# Side-chain changes in a minibinder against an acyl carrier protein

The target is an acyl carrier protein from Burkholderiaceae.

Target sequence: MKEDIKNIVAQILYLSGPEQVTDSASLFRELNMSSIDYVDLCYELKDKVDNRISLENLWPFNRMLLDPQCHTGTEWTDAGWQQVCDVMSWNGHEKCSLQDLYEHFSVNYIEHRIAQFS

Starting binder sequence: MLTRREEKERLKEELDAAKYEVFEEILRKHGEGIPEAELVRQARAALERKPKYRPYTEFELGPSYEKFLERRRQ

The predicted pose of the binder on its target:
Amino acid sequence: MKEDIKNIVAQILYLSGPEQVTDSASLFRELNMSSIDYVDLCYELKDKVDNRISLENLWPFNRMLLDPQCHTGTEWTDAGWQQVCDVMSWNGHEKCSLQDLYEHFSVNYIEHRIAQFS
Amino acid sequence: MLTRREEKERLKEELDAAKYEVFEEILRKHGEGIPEAELVRQARAALERKPKYRPYTEFELGPSYEKFLERRRQ
């Protein structure tokens, strides 16, 4: 699974090969993935890895930020933060910003997220 | 004739420019003390009114804002 994901990421970002993609590298920050790349990634993952993947369910936090039940405008609500922790499988983690969450969008995260759809 | 890669790169540049224009307008109207979530909310709403960019507005505005701030400091 990880190697298939890395091949897709390398293809989308026009990297020389999957070896350029480490398991924990932040795709948005370290590999400079754009929203256009994210859309391409979701469709390729849906087609080649797991057909349950969608734009909305792979990285749900941007949508949650806009939901008043999840985020007040300045901070996560307790309910919203619990949902973040459920997705991340974090236990007792201190609240952090959406900006901090982008550090965790990695091949490891994608594999973890896909396992949750089972 | 542009290749698929060149068309994607052009779209990325156009989207970045549109995002930065929106960020400047929000900061002008609301001040640089605006909370991140409110800035993201307003930026998304502004970009969604532009059909060309609407599919791409939801997922990356935070990192784009950080890049925008770096650019302004220079």
């Amino acid at each position: 699974m990880k190697e298939d994901i890395k091949n897709i990421v390398a293809q989308i970002l026009y990297l020389s090969g999957p070896e350029q993609v480490t398991d924990s590298a932040s795709l948005f920050r370290e590999l400079n993935m754009s929203s256009i790349d994210y859309v391409d990634l979701c469709y390729e993952l849906k087609d080649k890895v797991d057909n349950r993947i969608s734009l909305e369910n792979l990285w749900p936090f941007n949508r949650m930020l806009l939901d008043p039940q999840c985020h007040t405008g300045t901070e996560w609500t307790d309910a919203g933060w619990q949902q973040v922790c459920d997705v991340m499988s974090w236990n007792g983690h201190e609240k952090c910003s959406l900006q901090d969450l982008y550090e965790h969008f990695s091949v490891n995260y994608i594999e973890h997220r896909i396992a949750q759809f089972s | 004739m542009l290749t698929r890669r060149e068309e994607k790169e052009r779209l990325k540049e156009e989207l970045d420019a549109a995002k930065y224009e929106v960020f400047e307008e929000i900061l002008r109207k609301h001040g640089e003390g605006i909370p991140e979530a409110e800035l993201v909310r307003q930026a998304r709403a502004a970009l969604e009114r532009k059909p060309k960019y609407r599919p791409y507005t939801e997922f990356e505005l935070g990192p784009s804002y950080e890049k925008f701030l770096e650019r302004r400091r220079q």

All structures and binding outcomes described here are computed predictions, not measurements.

## The central loop and the helix 1 contacts

With Arg44Ser and Tyr56Phe, the binder is predicted to grip the target about as well as the starting design, which remains the running best. Serine gives up the packing of Arg44, in helix 2, against target Leu66. In the binder's central loop, Phe56 keeps tyrosine's backbone hydrogen bond to target Ser35 and its packing against Ser35, Ile36 and Val39, so the hydroxyl appears dispensable.

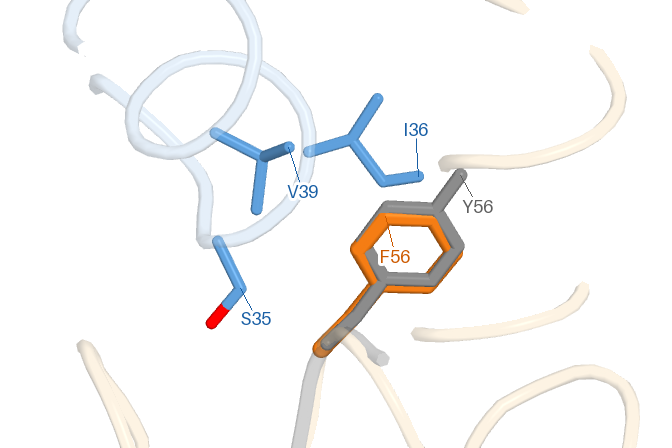
Tyr56Phe beside target Ser35, Ile36 and Val39, with the old side chain gray, the new one orange and target residues blue. Only one of the repeated predictions is pictured each time, with dashes for its possible hydrogen bonds; the discussion ignores those that don't recur across predictions.

Per the model, Lys8Arg with Arg44Glu probably impairs recognition of the target severely. Lys8, in binder helix 1, forms salt bridges with target Asp37 and Asp40 and a hydrogen bond to the backbone of target Ile12, while Arg44 rests against target Leu66. The mutant cannot be placed reliably, so its contacts are unknown, and either change could be responsible.

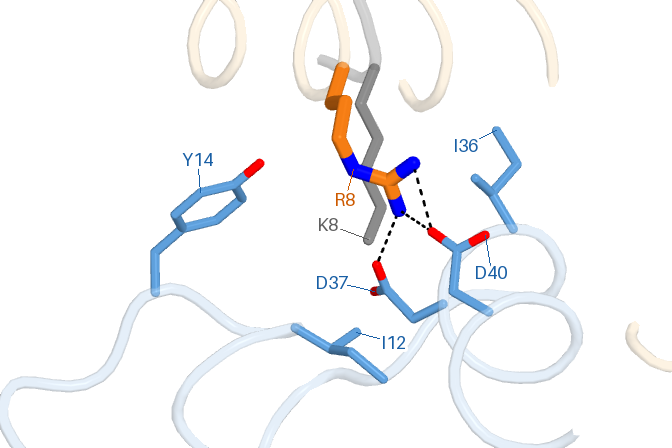
Lys8Arg with target Ile12, Tyr14, Ile36, Asp37 and Asp40.

The predicted effect of Arg5Phe and Glu66His is a large reduction in target engagement. In the running best, Arg5 of helix 1 lies against target Tyr14, and Glu66 of helix 3 pairs with target Arg29 and touches target Gln99. No dependable complex emerges for the mutant. Histidine lacks the negative charge that suits target Arg29, which may contribute.

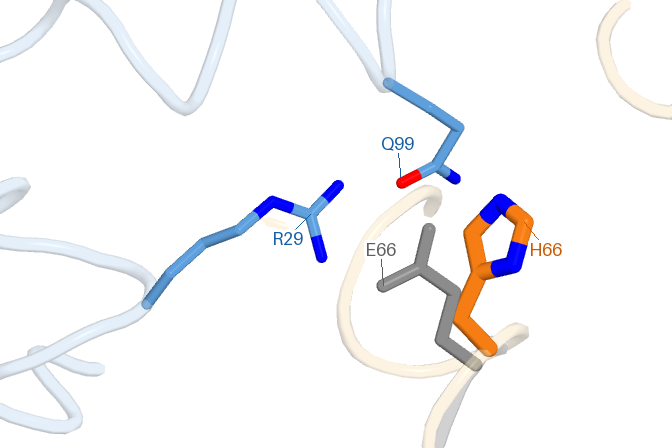
Glu66His, laid onto the earlier design's pose, with target Arg29 and Gln99.

With Lys8His and Glu66His, the binder is expected to grip the target less well. Its placement is again uncertain. Both original side chains form salt bridges, Lys8 with target Asp37 and Asp40 and Glu66 with target Arg29, and a mostly neutral histidine is plausibly a poor substitute for either.

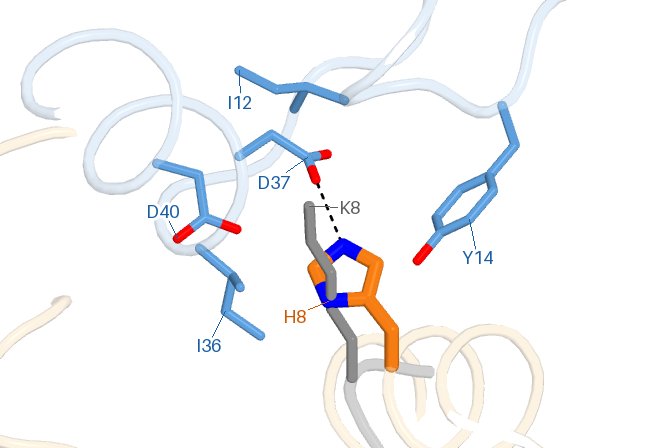
Lys8His with target Ile12, Tyr14, Ile36, Asp37 and Asp40.

## The start of helix 2 and the surroundings of target Ser35

Per the model, Pro35Asp with Glu36Pro probably impairs recognition. At the entrance to binder helix 2, Pro35 touches target Thr74 and Glu36 hydrogen-bonds to target Gln99, but neither replacement holds a lasting contact. Binder Phe59 gains packing against target Trp59 and Asn62, while binder Lys12 loses its salt bridge to target Asp37, suggesting that the disturbance spreads across the interface.

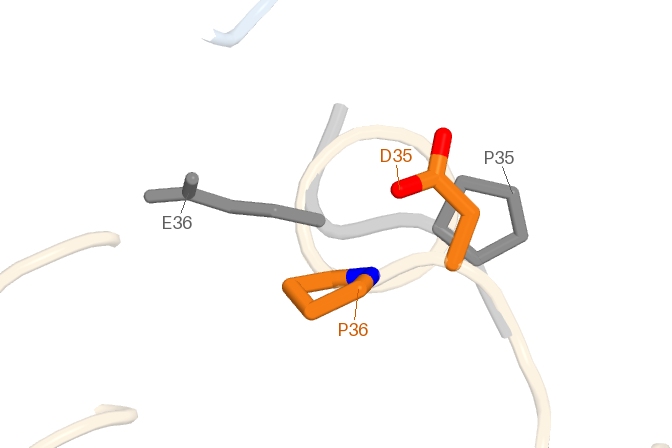
Pro35Asp and Glu36Pro, with the old binder laid onto the new pose and no target residue near enough to draw.

Glu58Ser and Glu60Asp, both in the central loop, greatly improve predicted engagement, and this mutant becomes the running best. Ser58 keeps the backbone hydrogen bond to target Asn62 but drops the salt bridge to target Arg63. Asp60 still bonds to the backbone of target Ser35, without glutamate's packing against target Phe28 and Ser34. Elsewhere, binder Val40, Phe59 and Pro63 gain contact with target Leu66, Trp59 and Gln99, respectively. The shorter side chains may let the binder settle more closely, although their separate contributions are unresolved.

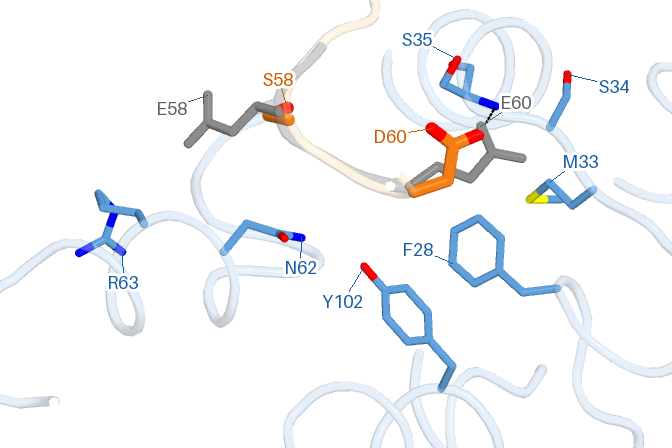
Glu60Asp and Glu58Ser with target Phe28, Ser34, Ser35, Asn62 and Arg63.

With Gly62Leu and Glu66Arg in helix 3, the binder's predicted grip weakens. Gly62 only grazes target Gln99 and Glu66 packs against it, whereas neither new residue finds a stable partner. The binder shifts, gaining a salt bridge from its Glu48 to target Arg63 but pulling its Ala37 and Val40 off target Leu65. Reversing the charge near target Arg29 could promote this movement.

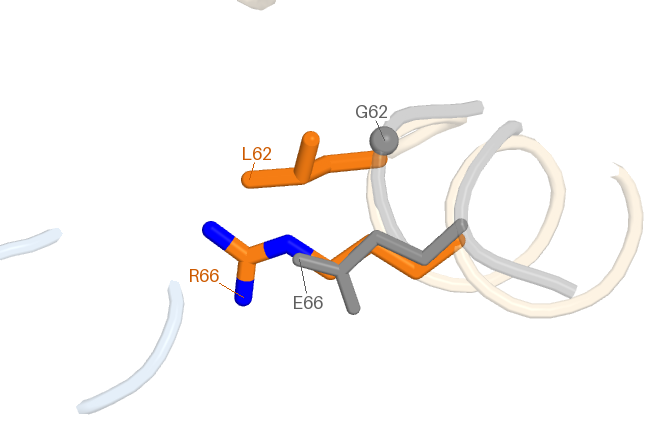
Glu66Arg and Gly62Leu, with the old binder laid onto the new pose and no target residue within drawing range.

Per the model, Glu36Thr with Glu66Pro probably impairs recognition markedly. Thr36 trades the hydrogen bond to target Gln99 for a backbone-to-backbone bond with target Gly73. Pro66 still touches target Gln99, but binder Pro63 no longer does, and binder Ala37 leaves target Leu65. Proline lacks a backbone amide hydrogen and may also distort helix 3 here.

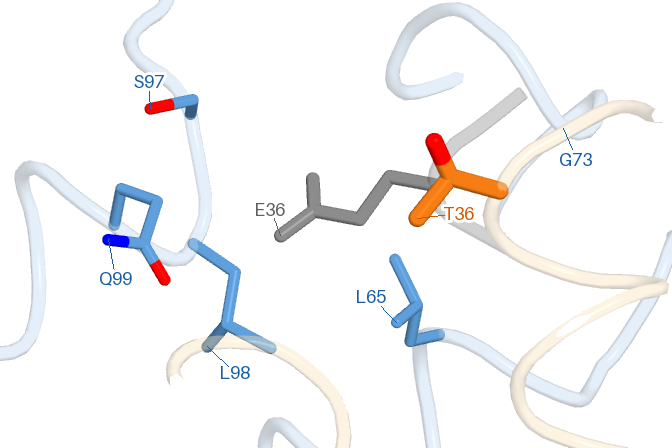
Glu36Thr with target Leu65, Gly73, Ser97, Leu98 and Gln99.

The computed effect of Phe59Tyr and Asp60Pro is reduced engagement relative to the running best. Phe59 lies against target Tyr38 and Trp59 and makes a backbone hydrogen bond to target Tyr102. Tyr59 keeps the Tyr38 contact but turns toward target Phe28, Met33, Ser34 and Ser35, while Pro60 meets target Phe28, Trp59 and Tyr102. This rearrangement removes the bond from Asp60 to the backbone of target Ser35, a likely cost.

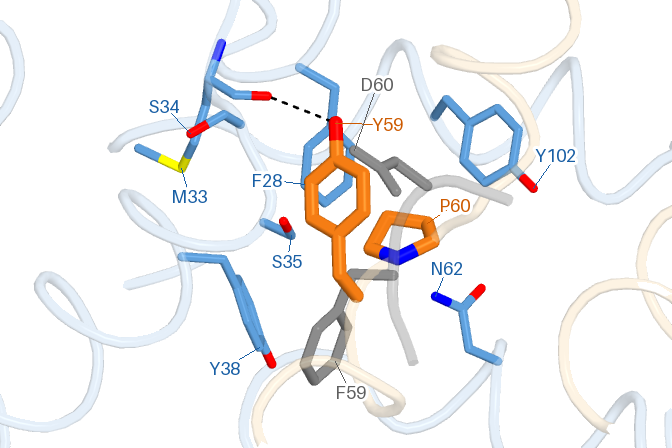
Phe59Tyr and Asp60Pro with target Phe28, Met33, Ser34, Ser35, Tyr38 and Tyr102.

With Ala37Leu and Phe59Met, the binder is predicted to grip far less well. Leu37 adds target His71 to alanine's contacts with target Leu65 and Gly73, but neighboring binder Val40 loses target Leu65 and Leu66. Met59 spreads over target Phe28, Ser35, Tyr38, Trp59 and Tyr102 without the backbone bond to Tyr102. Leucine may prop helix 2 away, or flexible methionine may anchor the loop less firmly than a ring.

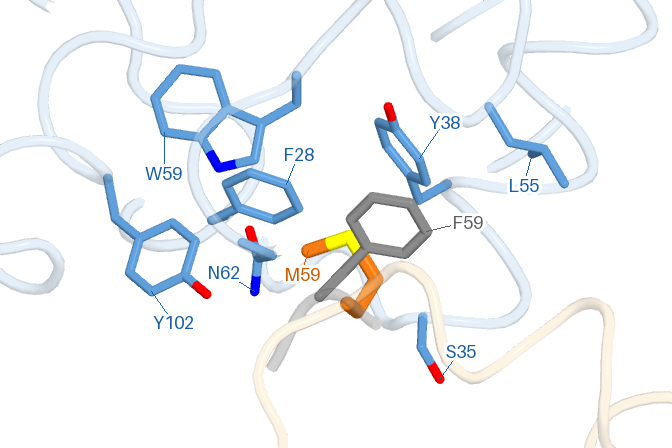
Phe59Met with target Phe28, Ser35, Tyr38, Trp59 and Tyr102.

## Helix 3 and the outer surface

Per the model, Glu36Asp with Pro63Arg probably impairs recognition substantially. The shorter Asp36 loses glutamate's hydrogen bond to target Gln99, and binder Ala37 separates from target Leu65 and Gly73. Where Pro63 fits against target Gln99 and Tyr102, Arg63 brings a positive charge close to target Arg29. Both lost reach and repulsion are plausible causes.

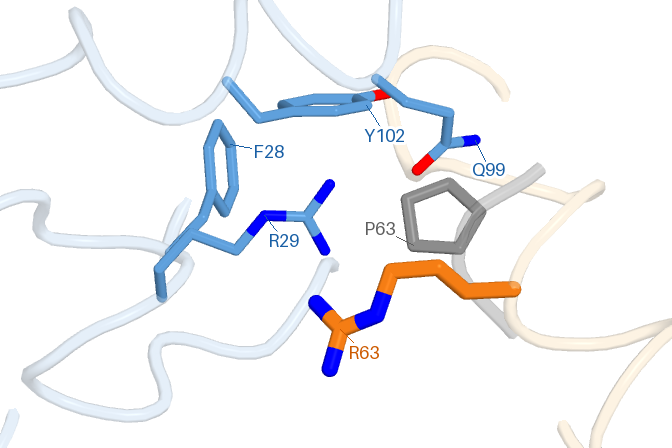
Pro63Arg with target Phe28, Arg29, Gln99 and Tyr102.

Lys29Arg and Arg71Glu improve predicted engagement, and both are carried into the running best. These binder positions, in helices 1 and 3, have no persistent contact with the target before or after the changes. The contacts therefore do not explain the gain.

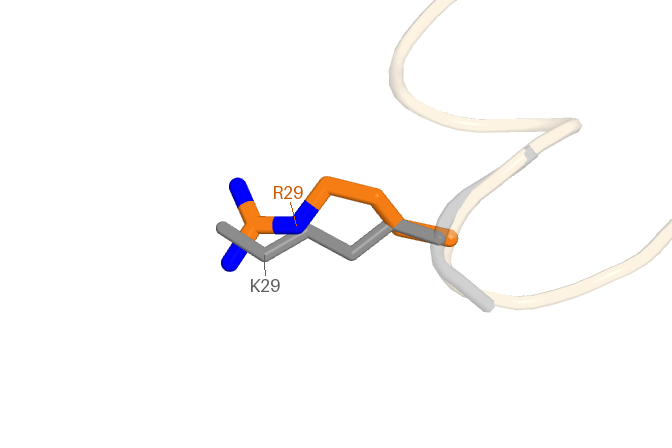
Binder change Lys29Arg, with no target residue close enough to draw.

With Phe59Tyr and Gly62Leu, the binder is predicted to grip far better, making this mutant the running best. Where glycine only brushes target Gln99, Leu62 packs against target Leu98, Gln99 and Tyr102, plausibly burying nonpolar surface. Tyr59 packs more narrowly than Phe59, against target Ser35 and Tyr38, and its backbone bonds go to target Ser35 and Tyr102 instead of Asn62 and Tyr102. Binder Glu36 now bonds to the backbone of target Leu98 and Gln99. Each change appears earlier in a poorer mutant, alongside Asp60Pro or Glu66Arg, so those partners or the surrounding sequence may account for the difference.

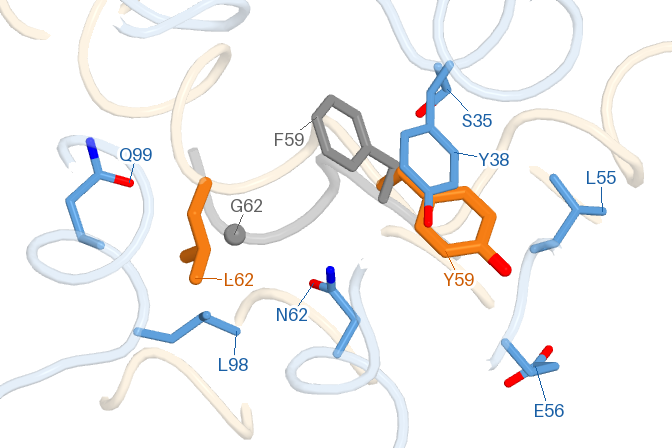
Phe59Tyr and Gly62Leu with target Ser35, Tyr38, Asn62, Leu98 and Gln99.

## Helix 2 and its flanking loops

Per the model, Glu36Phe with Val40Ile probably impairs recognition greatly. Phenylalanine cannot reproduce glutamate's hydrogen bonds to the backbone of target Leu98 and Gln99, and it only skims target Leu65 and Gly73. Ile40 keeps valine's contact with target Leu65 but loses Leu66, and binder Pro35 leaves target Thr74. Added hydrophobic bulk seems not to compensate for the polar anchor.

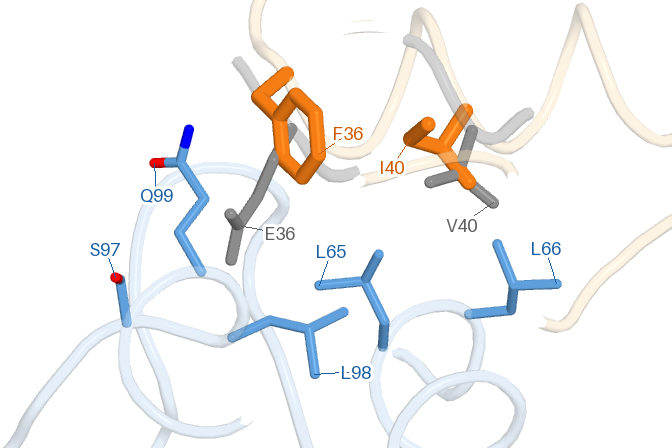
Glu36Phe and Val40Ile with target Leu65, Leu66, Ser97, Leu98 and Gln99.

The predicted effect of Asp60Asn and Pro63Val is reduced engagement. Asn60 preserves most of aspartate's contacts but loses the hydrogen bond to the backbone of target Ser35, for which a carboxylate may be the better acceptor. Val63 retains proline's contact with target Tyr102 but not with Phe28. Binder Tyr59 also loses its backbone bond to target Ser35.

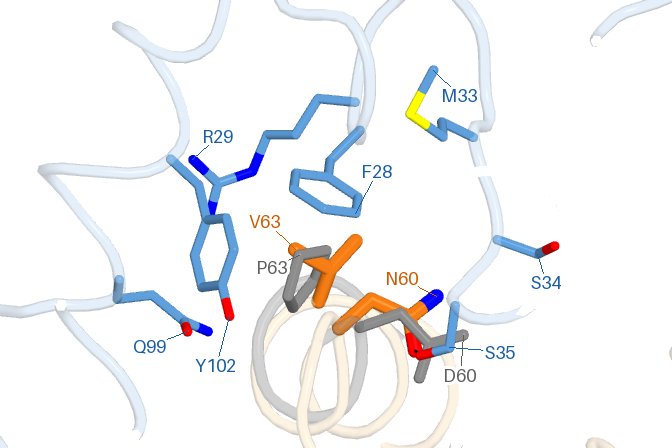
Asp60Asn and Pro63Val with target Phe28, Ser34, Ser35 and Tyr102.

With Arg5Leu and Tyr56Leu, the binder is expected to hold the target less firmly. Leu5 still lies against target Tyr14. Leu56 keeps the backbone bond to target Ser35 and the packing against Ile36 and Val39, but lacks the ring's packing against Ser35, and binder Arg44 leaves target Leu66. Since phenylalanine preserves the Ser35 packing, an aromatic ring may suit binder position 56 better.

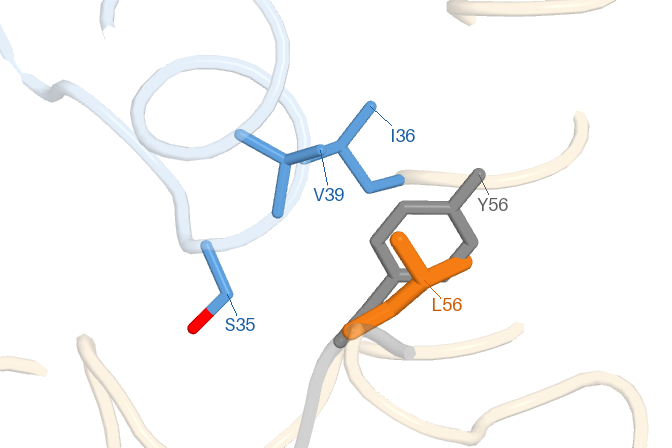
Tyr56Leu with target Ser35, Ile36 and Val39.

Per the model, Pro35Ser with Pro63Lys probably impairs recognition sharply. Ser35 of the binder exchanges packing against target Thr74 for a hydrogen bond to the backbone of target Gly73, and Lys63 loses proline's contacts with target Phe28 and Tyr102. The binder moves, so that its Thr57 meets target Phe28 and Ser35 while its Glu36 loses packing against target Leu65 and Ser97 and the bond to Leu98. Removing the rigid prolines may unsettle the starts of helices 2 and 3.

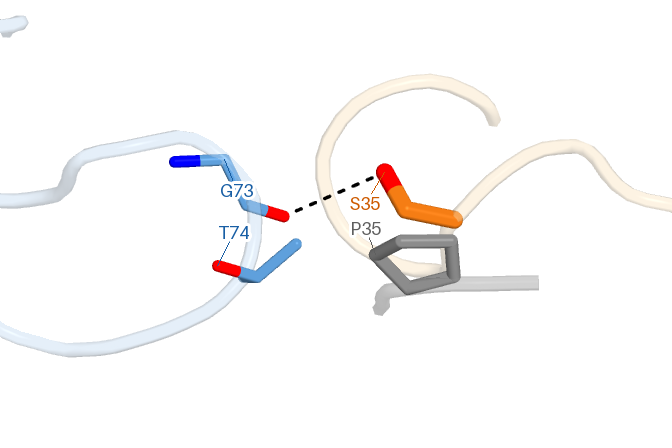
Pro35Ser with target Gly73 and Thr74.

## The interface as a whole

The best design overall carries Lys29Arg, Glu58Ser, Phe59Tyr, Glu60Asp, Gly62Leu and Arg71Glu, and is predicted to bind far better than the starting design.

Final binder sequence: MLTRREEKERLKEELDAAKYEVFEEILRRHGEGIPEAELVRQARAALERKPKYRPYTSYDLLPSYEKFLEERRQ

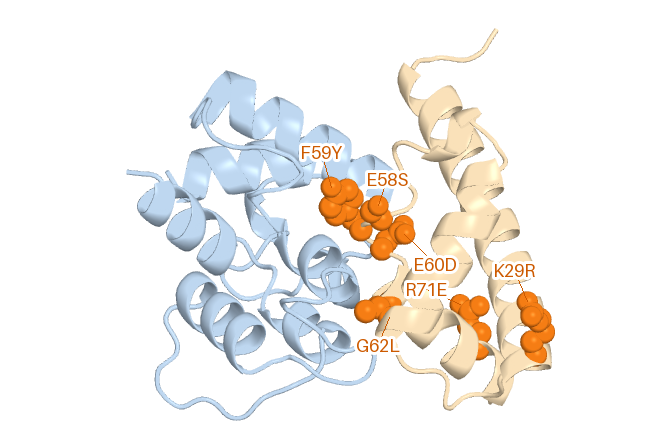
The final complex, with the target pale blue, the binder pale orange and side chains that differ from the start as orange spheres.

Because every mutant combines changes, preferences at single positions are inferences. In the central loop, the predictions favor aromatic rings at binder positions 56 and 59, against target Ser35, Ile36, Tyr38 and Val39, and aspartate at 60 to bond with target Ser35, accompanied by a small serine at 58. In helix 3, they favor leucine at 62 and proline at 63 over target Phe28, Leu98, Gln99 and Tyr102, with glutamate at 66 facing target Arg29.

In helix 1, the favored design keeps Lys8 and Lys12 at the acidic patch formed by target Asp37 and Asp40, Leu11 and Leu15 on target Ile36, and Arg5 on target Tyr14. In helix 2, it keeps Glu36, which reaches the backbone of target Leu98 and Gln99, and the compact Ala37 and Val40 beside target Leu65 and Leu66.

The predictions disfavor mutants that replace binder Lys8, Glu36 or Glu66, remove the prolines at 35 or 63, neutralize position 60, or enlarge positions 37 or 40. They also argue against positive charge at binder positions 63 and 66, near target Arg29.